Antibody swaps against a glutathione S-transferase

The target was a glutathione S-transferase from Chloroflexota, possibly a single domain of it: MGEYRPASLAVEGFIHASLPGQVLGVANRFYAGRQDLLLLWIDPQRLRPTIRYELADGDLFPHLYGALNLEAVLAVVSFQPDADGIFRRLPPGA

The starting antibody Fv, numbered sequentially along each chain, was: VH: EVQLQQSGAELVKAGASVKLSCPASGLRDDSYLMHWVKQRPEQGLEWIGRINISKGDTKFDPKFQGKATITADTSSNTAYLQLSSLTSEDTAVYYCARAYHIHFDYWGQGTTLTVSS VL: DIQMTQSSSSFSVSLGDRVTITCKATEDIEFYLAWYQQKPGSAPRLLISGASVLYTGVPSRFSGSGSGKDYTLSITSLQTEDVATYYCQQIYKLPLTFGGGTKLEIK

Backbone model:
Amino acid sequence: MGEYRPASLAVEGFIHASLPGQVLGVANRFYAGRQDLLLLWIDPQRLRPTIRYELADGDLFPHLYGALNLEAVLAVVSFQPDADGIFRRLPPGA
Amino acid sequence: EVQLQQSGAELVKAGASVKLSCPASGLRDDSYLMHWVKQRPEQGLEWIGRINISKGDTKFDPKFQGKATITADTSSNTAYLQLSSLTSEDTAVYYCARAYHIHFDYWGQGTTLTVSS
Amino acid sequence: DIQMTQSSSSFSVSLGDRVTITCKATEDIEFYLAWYQQKPGSAPRLLISGASVLYTGVPSRFSGSGSGKDYTLSITSLQTEDVATYYCQQIYKLPLTFGGGTKLEIK
């Protein structure tokens, strides 16, 4: 019933998302050392907003043009870096 | 290599309009935001607004609505800032800055605008 | 609108000093905070994103910390090239807003 509207939706007009293989790179580039992250596993077939795969910094990334409807969220898990602040492993998914 | 090569300095009379350009080279991204920032002499930085280069949608600080228009040409990867009804308060350096993931990682060198009476 | 306040407009500093610059937001900005360095005649340069993440190519003597409304930029072992004006920026809500800047000057 609910939806998620992060700052990027208001500021940029879309939500930044990642494919599983892109997550660690993004985490280390933008969130290195953060201990408070949650990883949301999303079913793209349940998403209401338009997904566009757009070239950014040499890779195609999914961008959600609209709020994330919570029915699309399969799991929410804690996402922790290693002791040195580097993210090296994905937590188990849904 | 990313470069934002802003247009050259402008001297313009009060009451006129001016259009500043920010061509980007070295960017191959389909989606990024171009922001415009004003800096008056010996003053801080002031956000004007931004455009999504590929989609054309804009957002502005309310203080600049009616003053500023932001457009883009996707074929040349160029953003534009148009300022209307110029006054001495518009005399400033104007920067374009690329944003992806919200923060401004590439900045143009700035264009100095001088508004004469 | 979210206002960003940098409590000091300038610091007189000596080479090798540890310098701490503060930035306060009028509401919780949830780590959506960037720091920029600007030298006279040049555009701002991104130093820190996400309150604490060092941008590529920025020397490790720079660091950022904070949460909620209160954020800091630290420079350890100040170098001559660090003499500049430093701005914080909230990137949490539109309109985006900058702090008033903090200028470092050599004694």
């Amino acid at each position: 019933m609910g939806e998620y509207r992060p700052a990027s939706l208001a500021v940029e007009g879309f939500i930044h998302a990642s494919l599983p293989g892109q997550v660690l790179g993004v985490a280390n580039r933008f969130y290195a050392g953060r201990q408070d992250l949650l990883l949301l596993w999303i079913d793209p077939q349940r998403l209401r907003p338009t997904i566009r795969y757009e070239l950014a910094d040499g890779d195609l990334f999914p961008h959600l043009y609209g709020a994330l409807n919570l029915e699309a969220v399969l799991a929410v898990v804690s996402f922790q870096p290693d002791a040195d602040g580097i993210f090296r492993r994905l937590p188990p998914g849904a | 290599e990313v470069q934002l090569q802003q247009s050259g300095a402008e001297l313009v009379k009060a009451g006129a309009s001016v259009k500043l350009s920010c061509p980007a080279s070295g960017l191959r991204d389909d989606s990024y935001l171009m922001h415009w920032v004003k800096q008056r002499p010996e003053q801080g930085l002031e956000w004007i607004g931004r455009i999504n280069i590929s989609k054309g949608d804009t957002k502005f600080d309310p203080k600049f609505q009616g003053k500023a228009t932001i457009t883009a040409d996707t074929s040349s990867n160029t953003a534009y800032l148009q300022l209307s009804s110029l006054t001495s308060e518009d005399t400033a350096v104007y920067y374009c800055a690329r944003a992806y993931h919200i923060h401004f990682d590439y900045w143009g060198q700035g264009t100095t605008l001088t508004v004469s009476s | 609108d979210i206002q960003m306040t940098q409590s000091s407009s300038s610091f007189s500093v000596s080479l090798g000093d540890r310098v701490t610059i503060t930035c306060k937001a009028t509401e919780d900005i949830e780590f959506y905070l960037a720091w920029y360095q600007q030298k006279p005649g040049s555009a701002p340069r991104l130093l820190i994103s996400g309150a604490s993440v060092l941008y590529t190519g920025v020397p490790s003597r720079f660091s950022g910390s904070g949460s909620g409304k209160d954020y800091t930029l630290s420079i350890t072992s100040l170098q001559t090239e660090d003499v500049a004006t430093y701005y914080c920026q909230q990137i949490y809500k539109l309109p985006l807003t900058f702090g008033g800047g903090t200028k470092l000057e050599i004694k």

Every structure and outcome here was computed, and none was measured in an assay.

Step 1. We began with H:Y100G (H: and L: mark the binder's heavy and light chains, and target residues have no prefix). The CDR-H3 tyrosine lay against H16, A56 and H63 and hydrogen-bonded to H63. This swap was likely a setback. Glycine only grazed H16, while H:H101 lost its backbone hydrogen bond to E12 and H:H103 left F30. The ring probably both filled this site and steadied the loop.

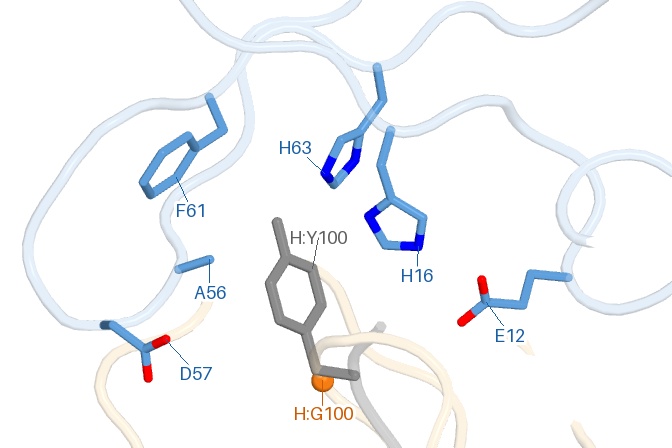
H:Y100G near H16, A56 and H63, with the old side chain gray, the new one orange and target residues blue. The close-ups each come from a single predicted structure, whose polar contacts are dashed; the discussion ignores those that don't recur across predictions.

Step 2. Next came H:R28Y + H:D29L + H:D30G + L:S52D. In CDR-H1, H:R28 brushed L55, while the aspartates lined the E54 to A56 strand and hydrogen-bonded to the backbone of D57 and L55. L:S52 had no steady contact. With these swaps, the complex was predicted to be weaker. No reliable pose emerged, so the cause stayed uncertain, and the parent sequence was kept.

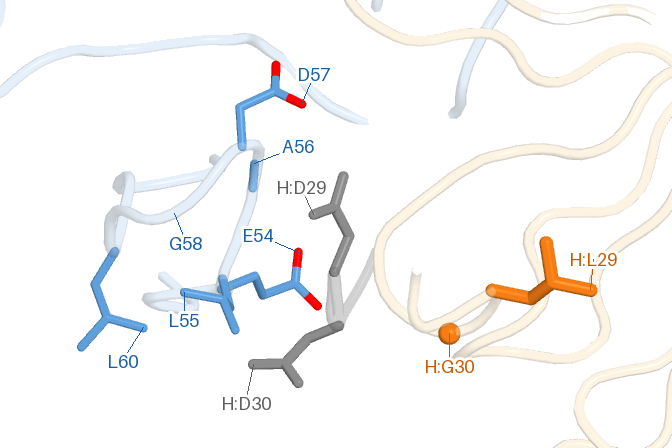
H:D29L + H:D30G, laid onto the parent's pose, beside E54, L55, A56 and D57.

Step 3. L:I91V shortened a CDR-L3 residue that only skimmed V11. The computed binding call was no change. Valine skimmed V11 too, suggesting that the missing carbon had contributed little. We kept isoleucine.

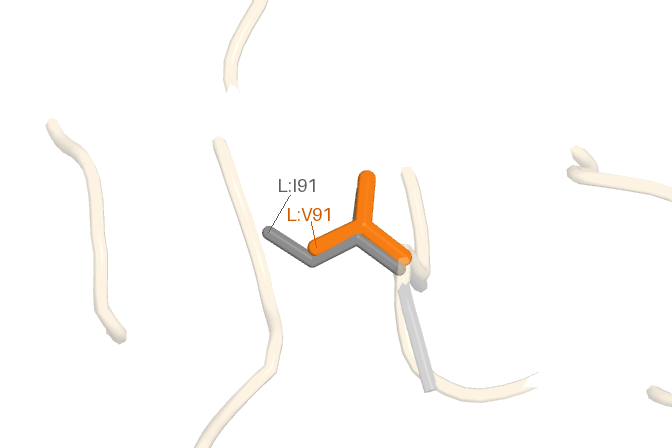
L:I91V, with no target residue near enough to be drawn.

Step 4. H:H101L + H:I102N + L:Y92N + L:L94I altered both CDR3 loops. H:H101 touched H16 and F30, H:I102 touched S8 and E12, and both hydrogen-bonded to E12 through their backbones. L:Y92 rested on A7 and L:L94 on V11. When these went in, predicted affinity fell sharply. The variant could not be placed with confidence. Disturbing several nonpolar contacts at once may have been too much, but no single swap could be blamed.

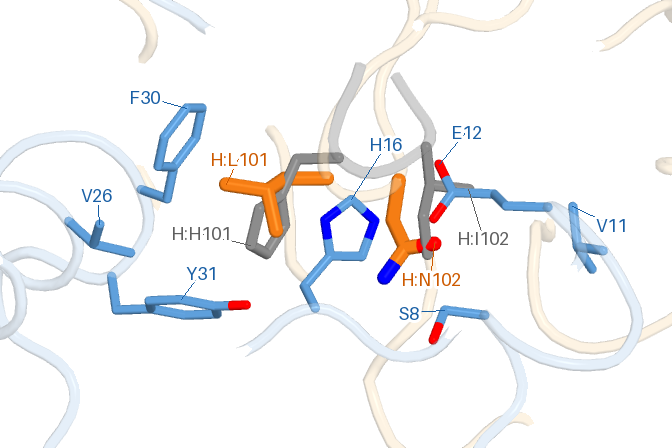
H:H101L + H:I102N among S8, V11, E12, H16 and F30.

Step 5. H:H101W enlarged the ring lying against H16 and F30. In this variant, the binder's modelled hold was essentially unchanged. Tryptophan kept the backbone bond to E12 and also reached V26 and Y31, while H:S31 and H:S54 gained hydrogen bonds to L55 and E54. The site evidently had room, though the contacts did not explain why filling it brought nothing. Histidine stayed.

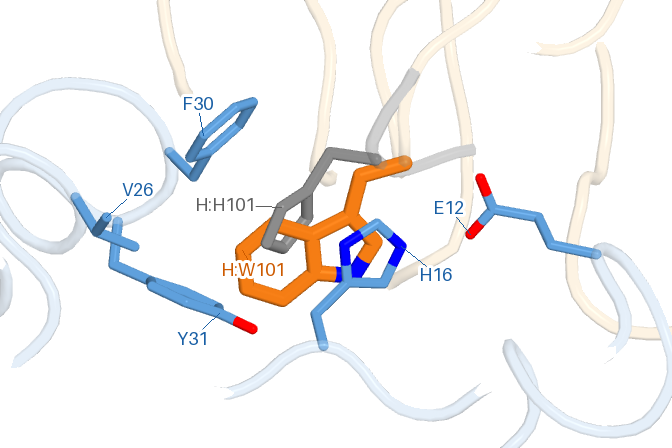
H:H101W with E12, H16, V26, F30 and Y31.

Step 6. We then tried H:S31T + H:A99L + H:Y100W + L:Y92L. H:S31 hydrogen-bonded to E54 and Y65, H:A99 grazed E12, H:Y100 bonded to H63, and L:Y92 leaned on A7. Together the swaps reduced predicted binding. H:L99 settled against E12, but H:T31 lost the serine's hydrogen bonds, H:W100 traded H63 for F30, and H:L99's light-chain companion, L:L92, only brushed A7 and V11. Added bulk apparently did not repay the lost polar bonds.

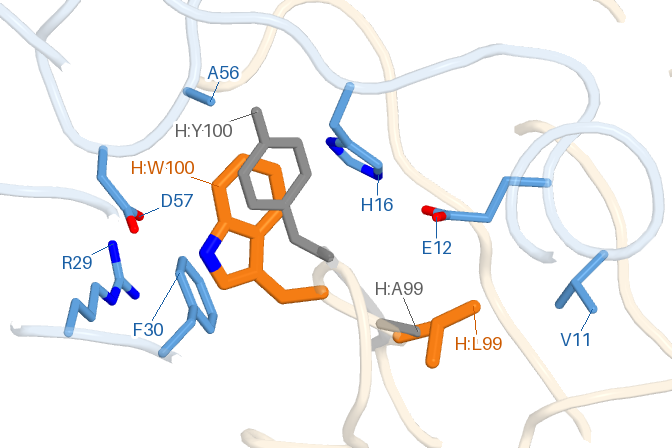
H:Y100W + H:A99L near V11, E12, H16, F30 and A56.

Step 7. H:Y100L put an aliphatic side chain where the tyrosine met H16, A56 and H63. It was likely a setback. Leucine touched A56 and D57 but neither histidine, and H:H101 again lost its bond to E12. Hydrophobicity alone seemed a poor substitute for a flat ring with a hydrogen-bonding tip.

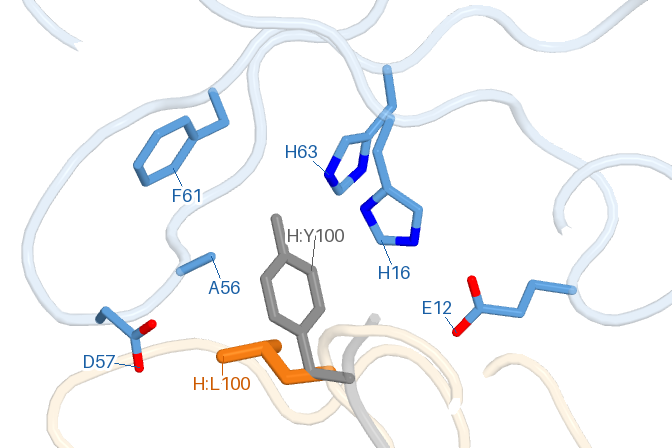
H:Y100L beside H16, A56, D57 and H63.

Step 8. In H:R28T + H:D30T + H:L33N + H:Y100E, the old residues respectively grazed L55, bonded to L55's backbone, rested on E12 and sat against the two target histidines. Once these were introduced, the modelled complex was weaker. The threonines largely preserved the L55 contacts, and H:N33 bonded to E12's backbone. H:E100 formed a salt bridge with R29 but sat near the like-charged D57, and the bond from H:H101 to E12 vanished. Losing tyrosine was a plausible cause, given steps 1 and 7.

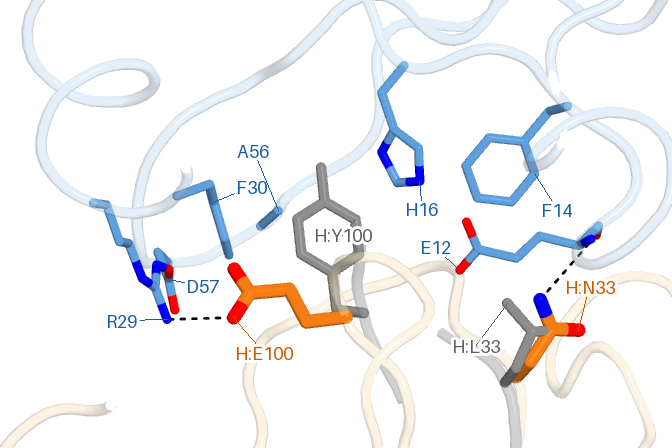
H:Y100E + H:L33N with E12, H16, R29, F30 and D57.

Step 9. H:D29S replaced an aspartate that touched L55 and A56 and bonded to D57's backbone, close to that residue's negative charge. The predicted binding call was a gain. Serine kept A56 and the backbone bond and added a hydrogen bond to the D57 side chain. New backbone pairings joined H:R28 to D57 and G58, and H:S31 to L55. Replacing repulsion with a small donor probably let the loop settle along the strand. This became the parent sequence.

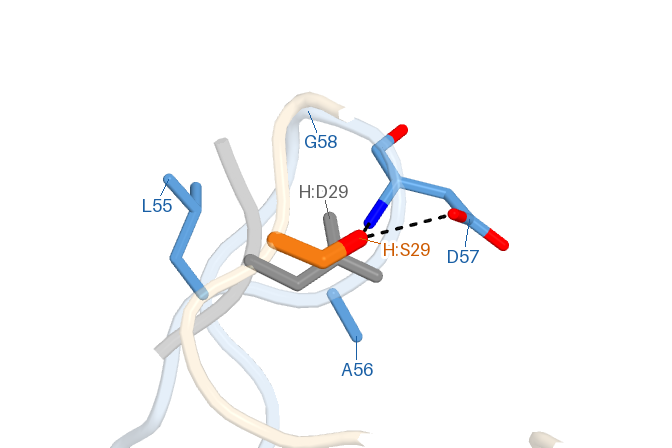
H:D29S alongside L55, A56, D57 and G58.

Step 10. H:R50K changed a CDR-H2 arginine that hydrogen-bonded to V11's backbone. With lysine in the binder, computed affinity fell. The bond survived, so the contacts offered no explanation, and arginine stayed.

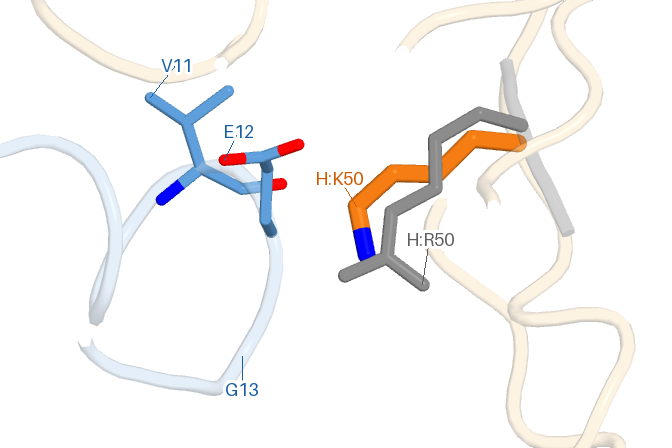
H:R50K next to V11, E12 and G13.

Step 11. H:L33H swapped a CDR-H1 leucine now resting on E12 and F14. The variant's hold on the target was predicted to be weaker. Histidine kept both contacts and bonded to E12's backbone. H:H101 gained a bond to H16 but left Y31, and L:L96 left V11. The rigid ring may have displaced neighbouring contacts worth more than the new bonds.

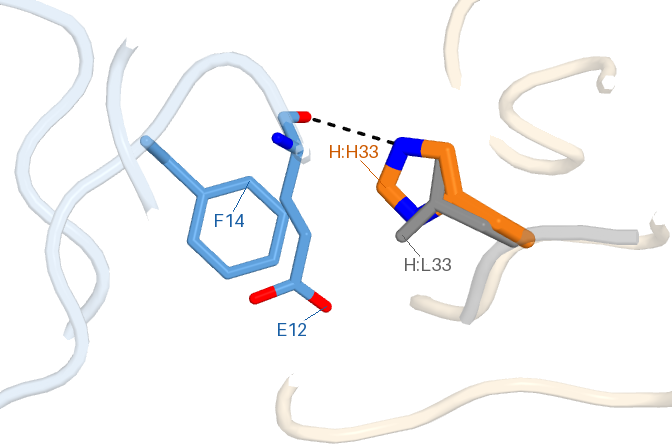
H:L33H against E12 and F14.

Step 12. H:I102L changed a residue whose only steady contact in this parent was its backbone bond to E12. The swap boosted predicted binding. Leucine kept that bond and nestled against A7, S8, V11 and E12, although L:F31 left R34 and L:Y92 left A7. Branching farther from the backbone probably suited this helical surface better. The leucine joined the parent sequence.

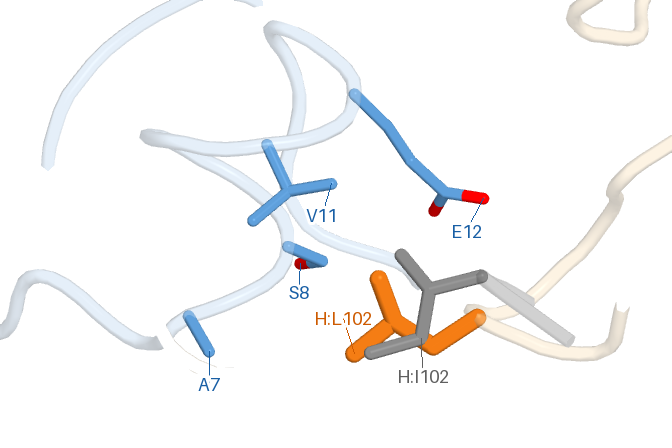
H:I102L with A7, S8, V11 and E12.

Step 13. Next was H:L33T + H:K55N + H:A99M + H:H103R. H:L33 touched E12 and F14, H:K55 lay against Y65 and the like-charged R52, H:A99 grazed E12, and H:H103 rested on F30. The set was likely an improvement. H:T33 kept E12, H:N55 only skimmed R52 and Y65, and H:M99 covered V11 and E12. H:R103 kept F30 and bonded to R29's backbone despite their like charges, while H:S54 took over a bond to Y65 from H:N52. Less repulsion at R52 and fuller packing may both have helped, but no swap was tested alone. All four entered the parent sequence.

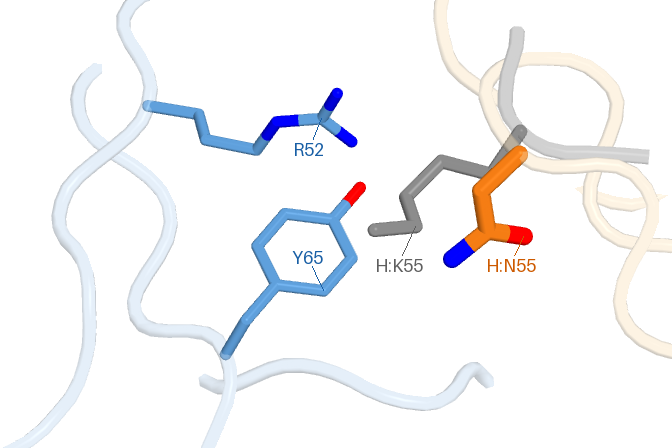
H:K55N beside R52 and Y65.

Step 14. H:R98Y removed an arginine that formed a salt bridge with D57 but lay near the positive R29. With tyrosine introduced, the modelled complex was no different in strength. The new residue made no steady contact. H:S29 lost its bond to the D57 side chain, H:R28 came to rest on D57, and H:D105 no longer sat near it. Lost attraction and relieved repulsion may have cancelled. We kept arginine.

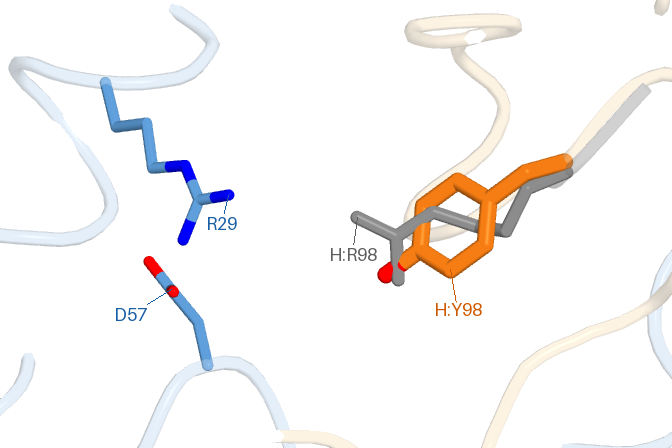
H:R98Y with R29 and D57.

Step 15. H:D105S neutralized a CDR-H3 aspartate lying near the negative D57. The computed binding call was a loss. Serine had no steady target contact, and the like-charge approach of H:R98 to R29 also disappeared. Less repulsion could not explain this result, so perhaps the aspartate supported the loop's own shape. It stayed.

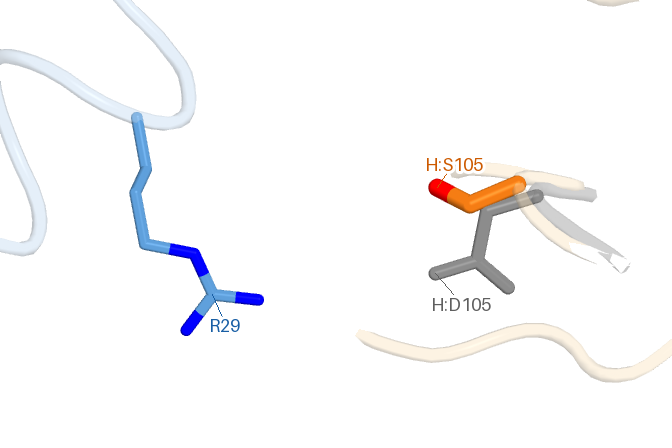
H:D105S with the target's R29.

Step 16. In H:S29E + H:L102A + L:F31L + L:L94V, the old residues respectively bonded to D57, covered S8, V11 and E12, grazed R34 and D36, and touched A10 and V11. When these went in, predicted affinity fell. H:E29 merely brushed L55, H:R28 lost its backbone pairings, and H:D30 moved near D57, bonding to its backbone despite the like charge. H:A102 kept only the E12 bond, and L:V94 loosened. New contacts from L:L31 to R34 and L:Y92 to A7 did not compensate. Undoing the features gained in steps 9 and 12 probably contributed, though neither was isolated here.

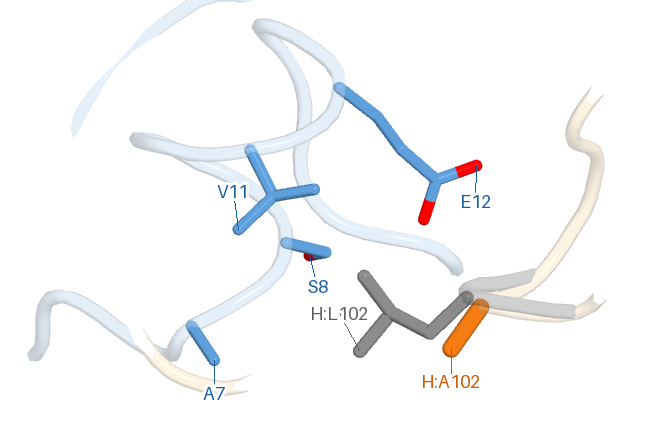
H:L102A facing A7, S8, V11 and E12.

Step 17. H:Y100S kept a hydroxyl but removed the ring, which now touched F14, H16, A56 and H63 and bonded to H63. The binder's predicted hold was far weaker. Serine made only glancing contact with E12, F30 and D57, H:H101 left Y31, and H:L102 lost its bond to E12. The hydroxyl apparently needed the ring to carry it to H63 and brace the loop.

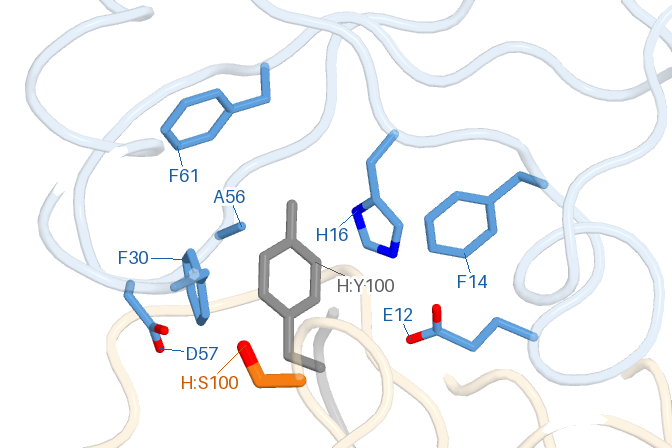
H:Y100S near E12, F14, H16, F30, A56 and D57.

The best design was the parent sequence from step 13, carrying H:D29S + H:L33T + H:K55N + H:A99M + H:I102L + H:H103R. It was predicted to bind far better than the start, with a confidently modelled interface: VH: EVQLQQSGAELVKAGASVKLSCPASGLRSDSYTMHWVKQRPEQGLEWIGRINISNGDTKFDPKFQGKATITADTSSNTAYLQLSSLTSEDTAVYYCARMYHLRFDYWGQGTTLTVSS VL: DIQMTQSSSSFSVSLGDRVTITCKATEDIEFYLAWYQQKPGSAPRLLISGASVLYTGVPSRFSGSGSGKDYTLSITSLQTEDVATYYCQQIYKLPLTFGGGTKLEIK

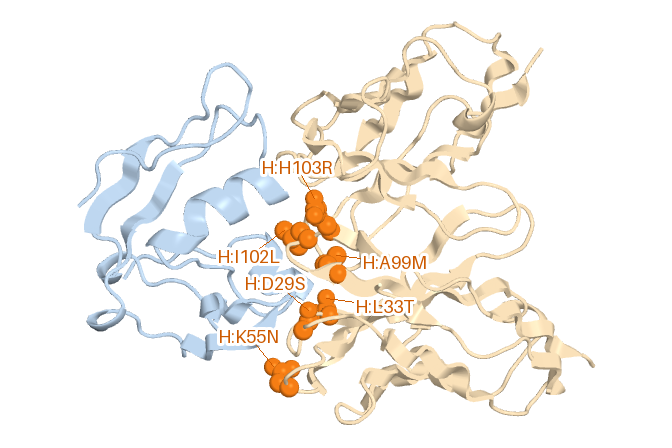
The whole final complex, with the target pale blue, the binder pale orange and side chains that differ from the start as orange spheres.

So what did this target want? Above all, the predictions favored tyrosine at H:100, with its ring against F14, H16 and A56 and its hydroxyl at H63. Beside it, they favored backbone bonds from H:101 and H:102 to E12, histidine or tryptophan at H:101 against F30, and leucine at H:102 on the helix bearing S8 and V11. H:M99, L:L94 and L:L96 completed the nonpolar cover of V11, and arginine did better than lysine at H:50.

Along the target's E54 to G58 stretch, they favored backbone pairing with H:28, H:30 and H:31, and a small neutral donor at H:29. The threonine at H:33, asparagine at H:55, methionine at H:99 and arginine at H:103 were supported only as a group.

The predictions argued against replacing H:Y100, putting an acid at H:29 or histidine at H:33, and neutralizing H:D105. An extra contact or the removal of a like charge was not reliably enough, and seemed to help most when the loops also kept their backbone bonds to the target.